Designing a minibinder for cytochrome c

The target is cytochrome c from Alphaproteobacteria.

Target sequence: MVGIALGAAALAGGWIWLRAKSSGIDYTDSAQVAQGKALYLTHCASCHGEQLQGEPDWQTRKPTGELPAPPHDSSGHTWHHPEQQLFAIIKHGMARFAPPGYKTAMPSFVGVMTDAEIRSVLAYIESTWPPEIHQRRAALDKR

Starting binder sequence: MSFPEFLAKLKAKIKKMSLEEVQREYMAILGIIDNTPLSPQADEEAQLISLAYFEELEKRLNQ

Computed backbone of the complex, before any changes:
């Protein structure tokens, strides 16, 4: 992509390009994490728990057919999924990706949170995970 | 067959599926990931399979 330029402009262009390919989610960015925590408490905690612990019996469908809200901490399975899937599910809701008749209580947040706000929520959630989870996810995200 | 070869063949098969078939298979692989204890390698492979279905869903649903 970069031509034969070897000076500071080529290095800066390469750095900017690498930053542009990031997800925009940075669990080490304290400002993004703080914004994400506030948004999580406002929009997510009523179902997923203020301590990210999920609902009781979260692996068993309710009599009405939907799964309870799973944990977002290391005890759940949120960390098993790529960031792009997590982002899309929060933004569009689970029903968008499921066949007709699938029962879910996870809504769309289009018009409720901006893309940047959704990214901040994910940065907060990811900041709560222990280092070994981040190591496993780094291997997955290298695809 | 290697996993990359399997994944490439799977992606080709997914392109021929109806939208509803892709949705059902996506929910099925998520159910396996969420409810089955998997080794780290099996978990990574399952995530790549789920991503193959998800990417096709996004392509079709963003139209």

Every structure and every effect on binding described here comes from computation, not experiment.

Problem: What happens when F54M and E58S are made together in the binder's third helix?

Solution: Predicted affinity decreases, and the starting design stays. Binder Phe54 lies against target Gln84, Gln85, Ala88 and Phe97, while Glu58 only grazes the last two. The variant cannot be placed reliably on the target. Losing the aromatic ring is a plausible cause, but the two changes cannot be separated.

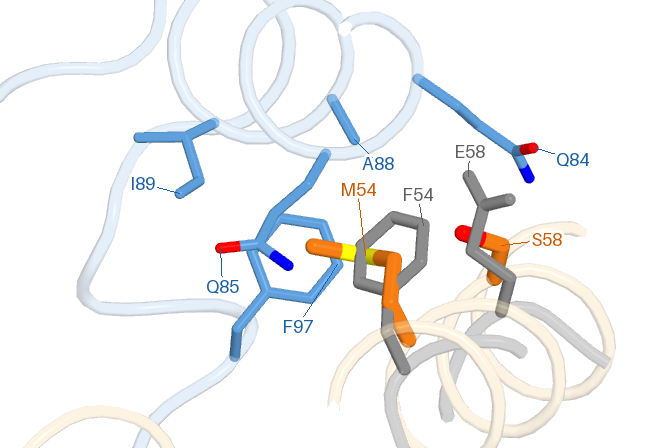
F54M and E58S near target Gln84, Gln85, Ala88 and Phe97, with old side chains gray, new ones orange and target residues blue. The close-ups each come from a single predicted structure, whose polar contacts are dashed; the discussion ignores those that don't recur across predictions.

Problem: How does S50L, in the same helix, fare?

Solution: It is predicted to be strongly deleterious and is dropped. Binder Ser50 hydrogen bonds to target Gln85, which leucine's larger, nonpolar side chain cannot do. The variant has no dependable binding position, so a need for something small and polar here is an inference.

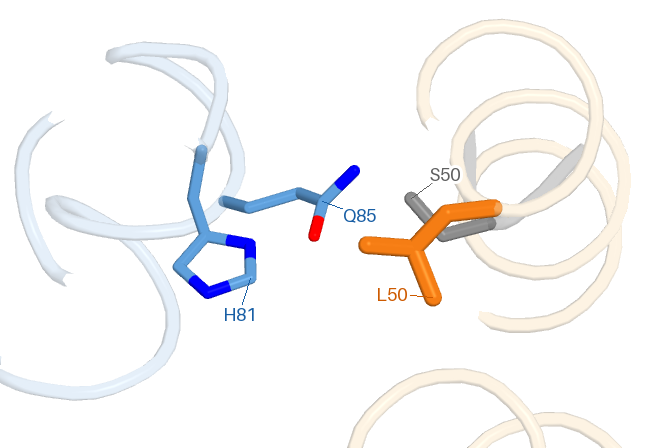
S50L with target His81 and Gln85.

Problem: What follows from pairing D34T, in the second helix, with F54Y?

Solution: Predicted affinity is lower, so neither is kept. Binder Thr34 retains a backbone hydrogen bond to target His77 and reaches Trp58 and Gln59, but lacks the aspartate's side-chain bonds to His77 and His81. Binder Tyr54 meets the same residues as phenylalanine. The lost histidine bonds may matter, though the added hydroxyl could also be at fault.

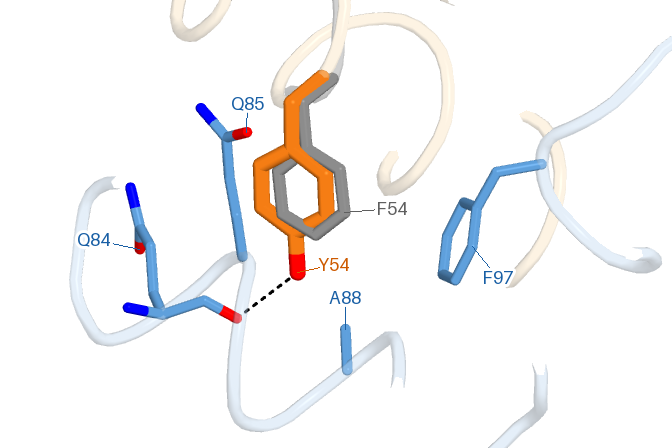
F54Y with target Gln84, Gln85, Ala88 and Phe97.

Problem: Consider I29M in the second helix with E44D in the third. What is the effect?

Solution: Predicted affinity increases, and this pair gives the best design so far. Binder position 29 has no stable contact before or after. Binder Asp44 keeps the glutamate's contact with target Leu140 and adds a salt bridge to Arg136, which also gains a hydrogen bond from the backbone of binder Pro40. The contacts point to Asp44, without yet isolating it.

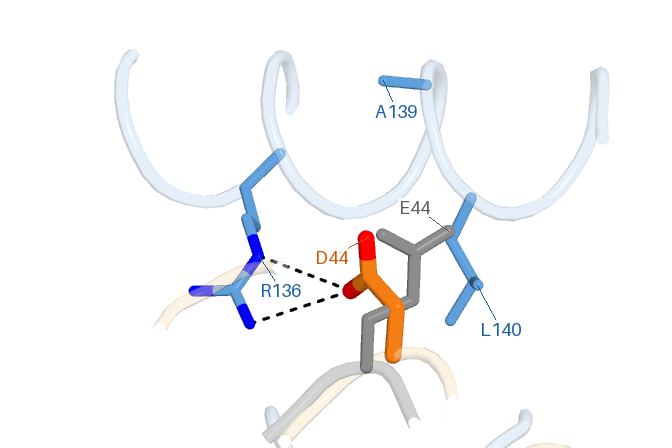
E44D with target Arg136, Ala139 and Leu140.

Problem: What does D44E do, with binder Met29 left in place?

Solution: The reversal is predicted to be deleterious, and Asp44 stays. Binder Glu44 only brushes target Arg136 and Leu140, and both the salt bridge and the Pro40 bond disappear. This isolates a benefit from aspartate. The charge is identical, so the shorter side chain probably positions it better.

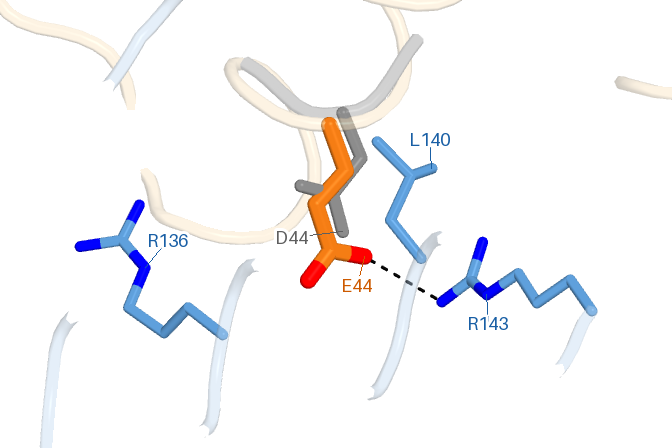
D44E with target Arg136, Leu140 and Arg143.

Problem: What about M27S in the second helix with L48G in the third?

Solution: Predicted affinity falls sharply, and both are discarded. Binder Met27 nestles against target Met94, Ala98 and Tyr102, whereas serine makes only glancing contacts nearby. Binder Leu48 has little contact to lose, but glycine tends to destabilize helices, and the Pro40 bond to target Arg136 vanishes. Either lost hydrophobic packing or a looser helix could be responsible.

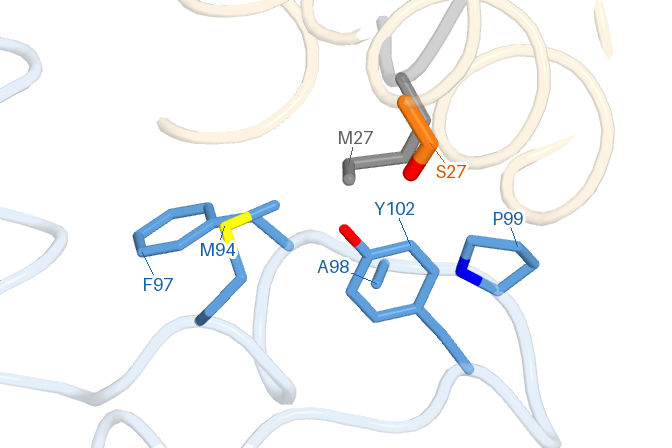
M27S with target Met94, Phe97, Ala98, Pro99 and Tyr102.

Problem: How does the binder respond to S50N?

Solution: Predicted affinity is lower, so serine remains. Binder Asn50 still hydrogen bonds to target Gln85, and binder Glu58 gains a bond to Gln84, so the contacts do not explain the decline. Taken with the leucine result, it suggests that size matters here as well as polarity.

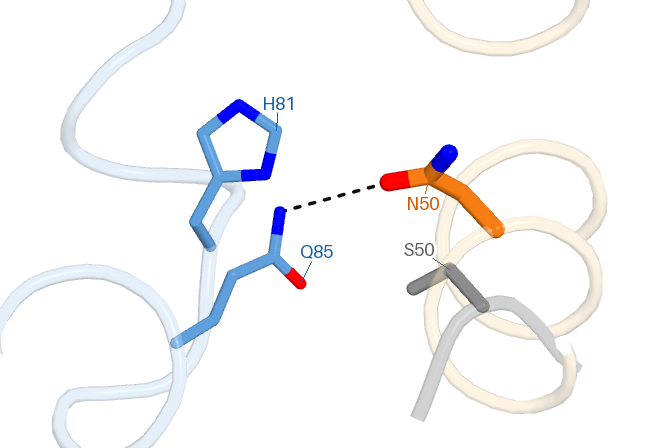
S50N with target His81 and Gln85.

Problem: What does L51Q do at the next position along?

Solution: This change is predicted to be beneficial and joins the best design so far. Binder Leu51 simply rests against target Gln84, while glutamine hydrogen bonds to both Gln84 and Gln85. An amide can both donate and accept hydrogen bonds, which probably suits this polar patch better than a hydrocarbon does.

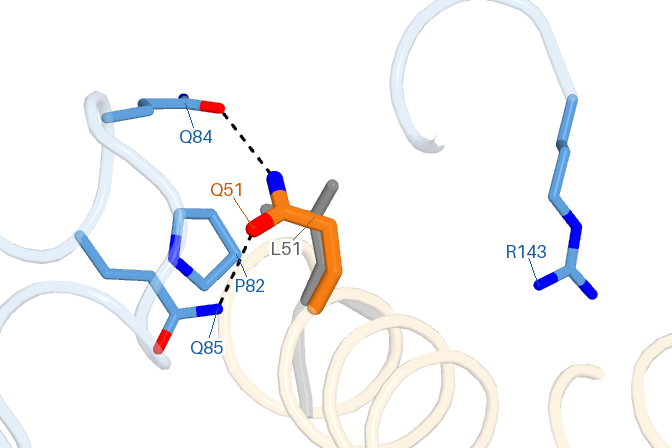
L51Q with target Pro82, Gln84, Gln85 and Arg143.

Problem: What is the effect of I33V in the second helix?

Solution: Predicted affinity decreases, and isoleucine is retained. Binder Val33 touches target His80 and His81 just as Ile33 does, but binder Asp43 stops packing against His80. Being one carbon smaller, valine may fill the space beside the histidines less snugly.

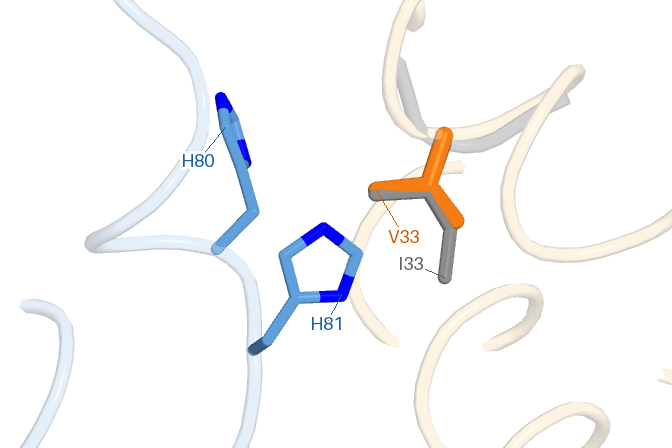
I33V with target His80 and His81.

Problem: How does D34Y fare alongside P40G in the third helix?

Solution: The pair is predicted to be deleterious and is set aside. Binder Tyr34 spreads over target Trp58, Gln59, Leu67, Pro70 and His77 and makes new hydrogen bonds, but gives up the aspartate's bonds to His77 and His81. Binder Gly40 keeps the backbone bond to target Arg136, though it is more flexible than proline. Either change could be to blame, and a wider footprint does not ensure higher predicted affinity.

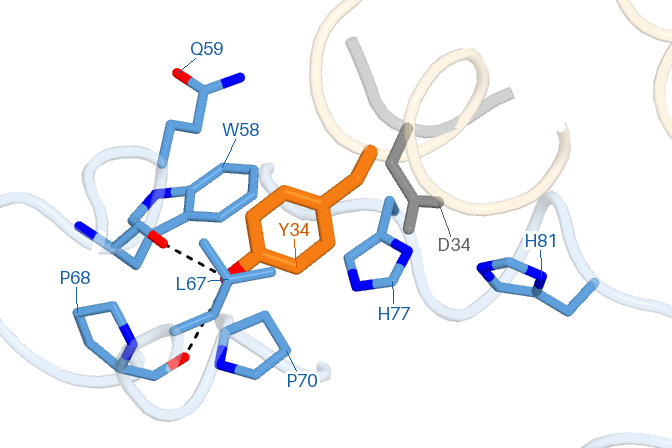
D34Y with target Trp58, Gln59, Leu67, Pro70, His77 and His81.

Problem: What happens when D44E is combined with L57F, further along the third helix?

Solution: Predicted affinity is lower, and neither is adopted. In the best design so far, binder Asp44 forms salt bridges with target Arg136 and Arg143. Glutamate keeps only the second, and the Pro40 bond goes too. Binder Phe57 touches target Phe97 as leucine does. The result fits the earlier D44E trial and leaves the effect of L57F unresolved.

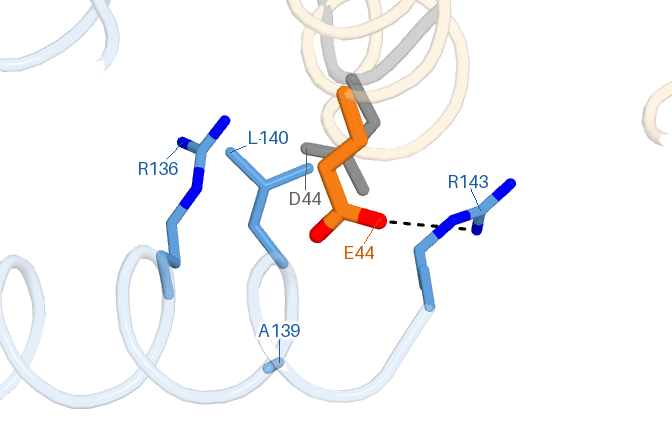
D44E with target Arg136, Ala139, Leu140 and Arg143.

Problem: What does E45D do in the third helix?

Solution: Predicted affinity is higher, making this the best design so far. Binder Glu45 has no lasting contact, but Asp45 forms a salt bridge with target Arg143, and binder Leu48 settles against Leu140. Here too, the shorter acid seems to present its charge better to an arginine.

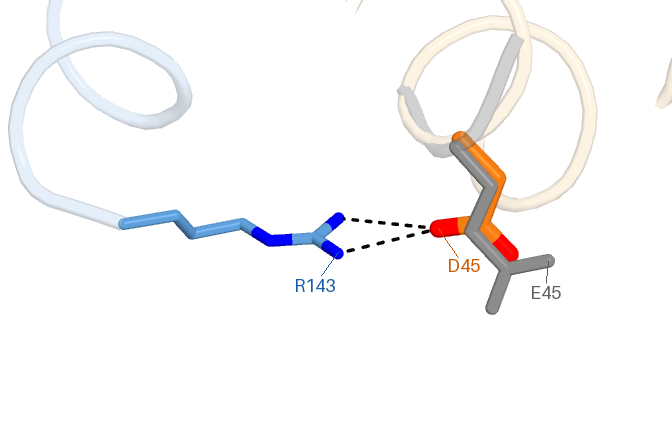
E45D with target Arg143.

Problem: What is the effect of L30E in the second helix?

Solution: It is predicted to be deleterious, so leucine stays. Binder Glu30 keeps the leucine's contact with target His81 and adds a hydrogen bond to it. However, binder Tyr26 loses its packing against target Gln85 and Phe97, and binder Gln23 loses its own against Phe97. That disturbance, or the cost of partly burying a charge, may outweigh the new bond.

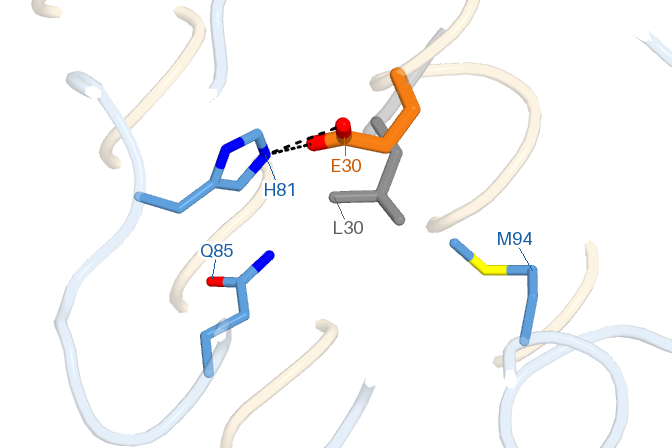
L30E with target His81, Gln85 and Met94.

Problem: How do P40K and L48Q fare together?

Solution: Predicted affinity drops steeply, and the pair is rejected. Binder Lys40 lies against target Arg136 without the backbone hydrogen bond, bringing like charges together. Binder Gln48 lacks the leucine's contact with target Leu140, and binder Gln47 loses packing against Leu140 and Pro82. Charge repulsion and lost hydrophobic contact are both plausible causes.

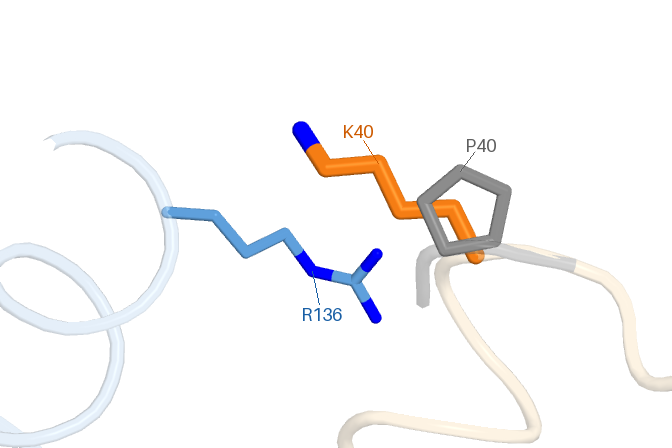
P40K with target Arg136.

Problem: What does D44Y do?

Solution: Predicted affinity decreases, so aspartate stays. Binder Tyr44 leans on target Leu140 and Arg143 but cannot form the salt bridge to Arg136. The Pro40 bond and the contact of binder Leu48 with Leu140 also go. As with glutamate, failing to engage Arg136 is the likely cost.

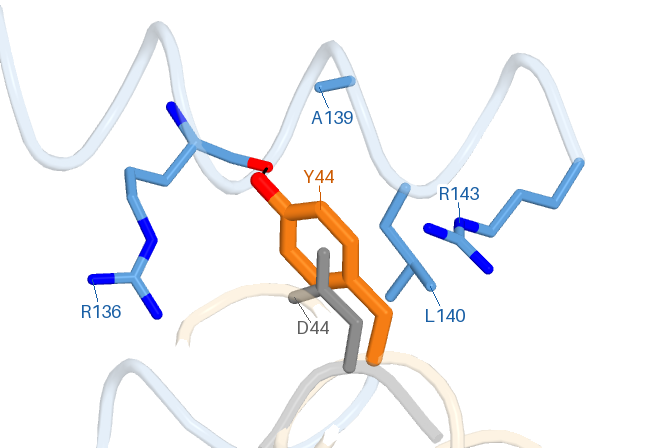
D44Y with target Arg136, Ala139, Leu140 and Arg143.

Problem: What is the effect of F54L?

Solution: The change is predicted to be strongly deleterious and is not kept. Binder Leu54 reaches the same target residues, Gln84, Gln85, Ala88 and Phe97, but binder Gln51 loses its bond to Gln85 and binder Leu30 its contact with His81. The broad phenyl ring probably fills this site in a way that supports nearby contacts. The paired trials with methionine and tyrosine are consistent with a preference for phenylalanine.

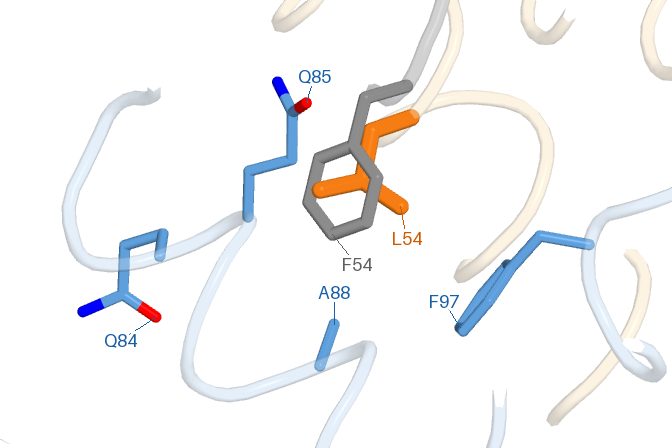
F54L with target Gln84, Gln85, Ala88 and Phe97.

The best design overall carries I29M, E44D, E45D and L51Q. Its modelled interface is confident, and its predicted affinity is much higher than the starting design's.

Final binder sequence: MSFPEFLAKLKAKIKKMSLEEVQREYMAMLGIIDNTPLSPQADDDAQLISQAYFEELEKRLNQ

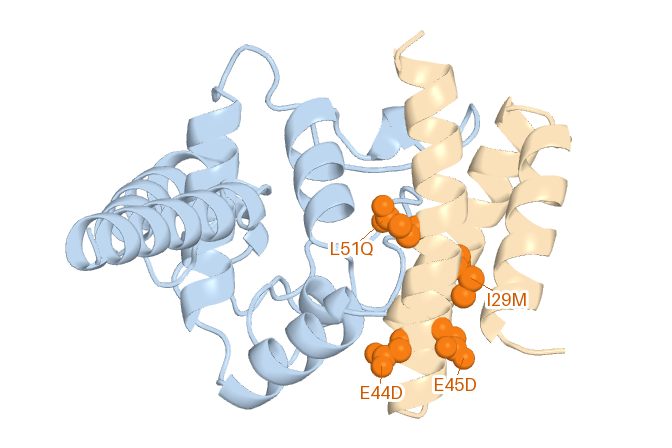
The final complex, with the target pale blue, the binder pale orange and side chains that differ from the start as orange spheres.

What does this target want from a binder? The predictions favor short acids at binder positions 44 and 45, facing target Arg136 and Arg143, alongside binder Asp43, which engages Arg136 and His80. Target Gln84 and Gln85 favor polar partners, a small serine at binder position 50 and a glutamine at 51, with phenylalanine at 54 lying across them and Phe97. Beside target His80 and His81, the predictions favor hydrophobic Leu30 and Ile33 in the binder.

Binder Met27 against target Met94 and Tyr102, Asp34 bonding to His77 and His81, Pro40 at Arg136 and Leu48 against Leu140 also look worth keeping, though each is tested only in pairs. Binder Gln23, Tyr26, Leu57 and Leu61 surround target Phe97, but their individual contributions are unknown, as is that of Met29.

The predictions disfavor longer side chains at binder positions 44 and 50, smaller hydrophobic ones at 33 and 54, and an acid at 30. They also caution against choosing a change for its new contacts alone, without checking what the rest of the interface gives up.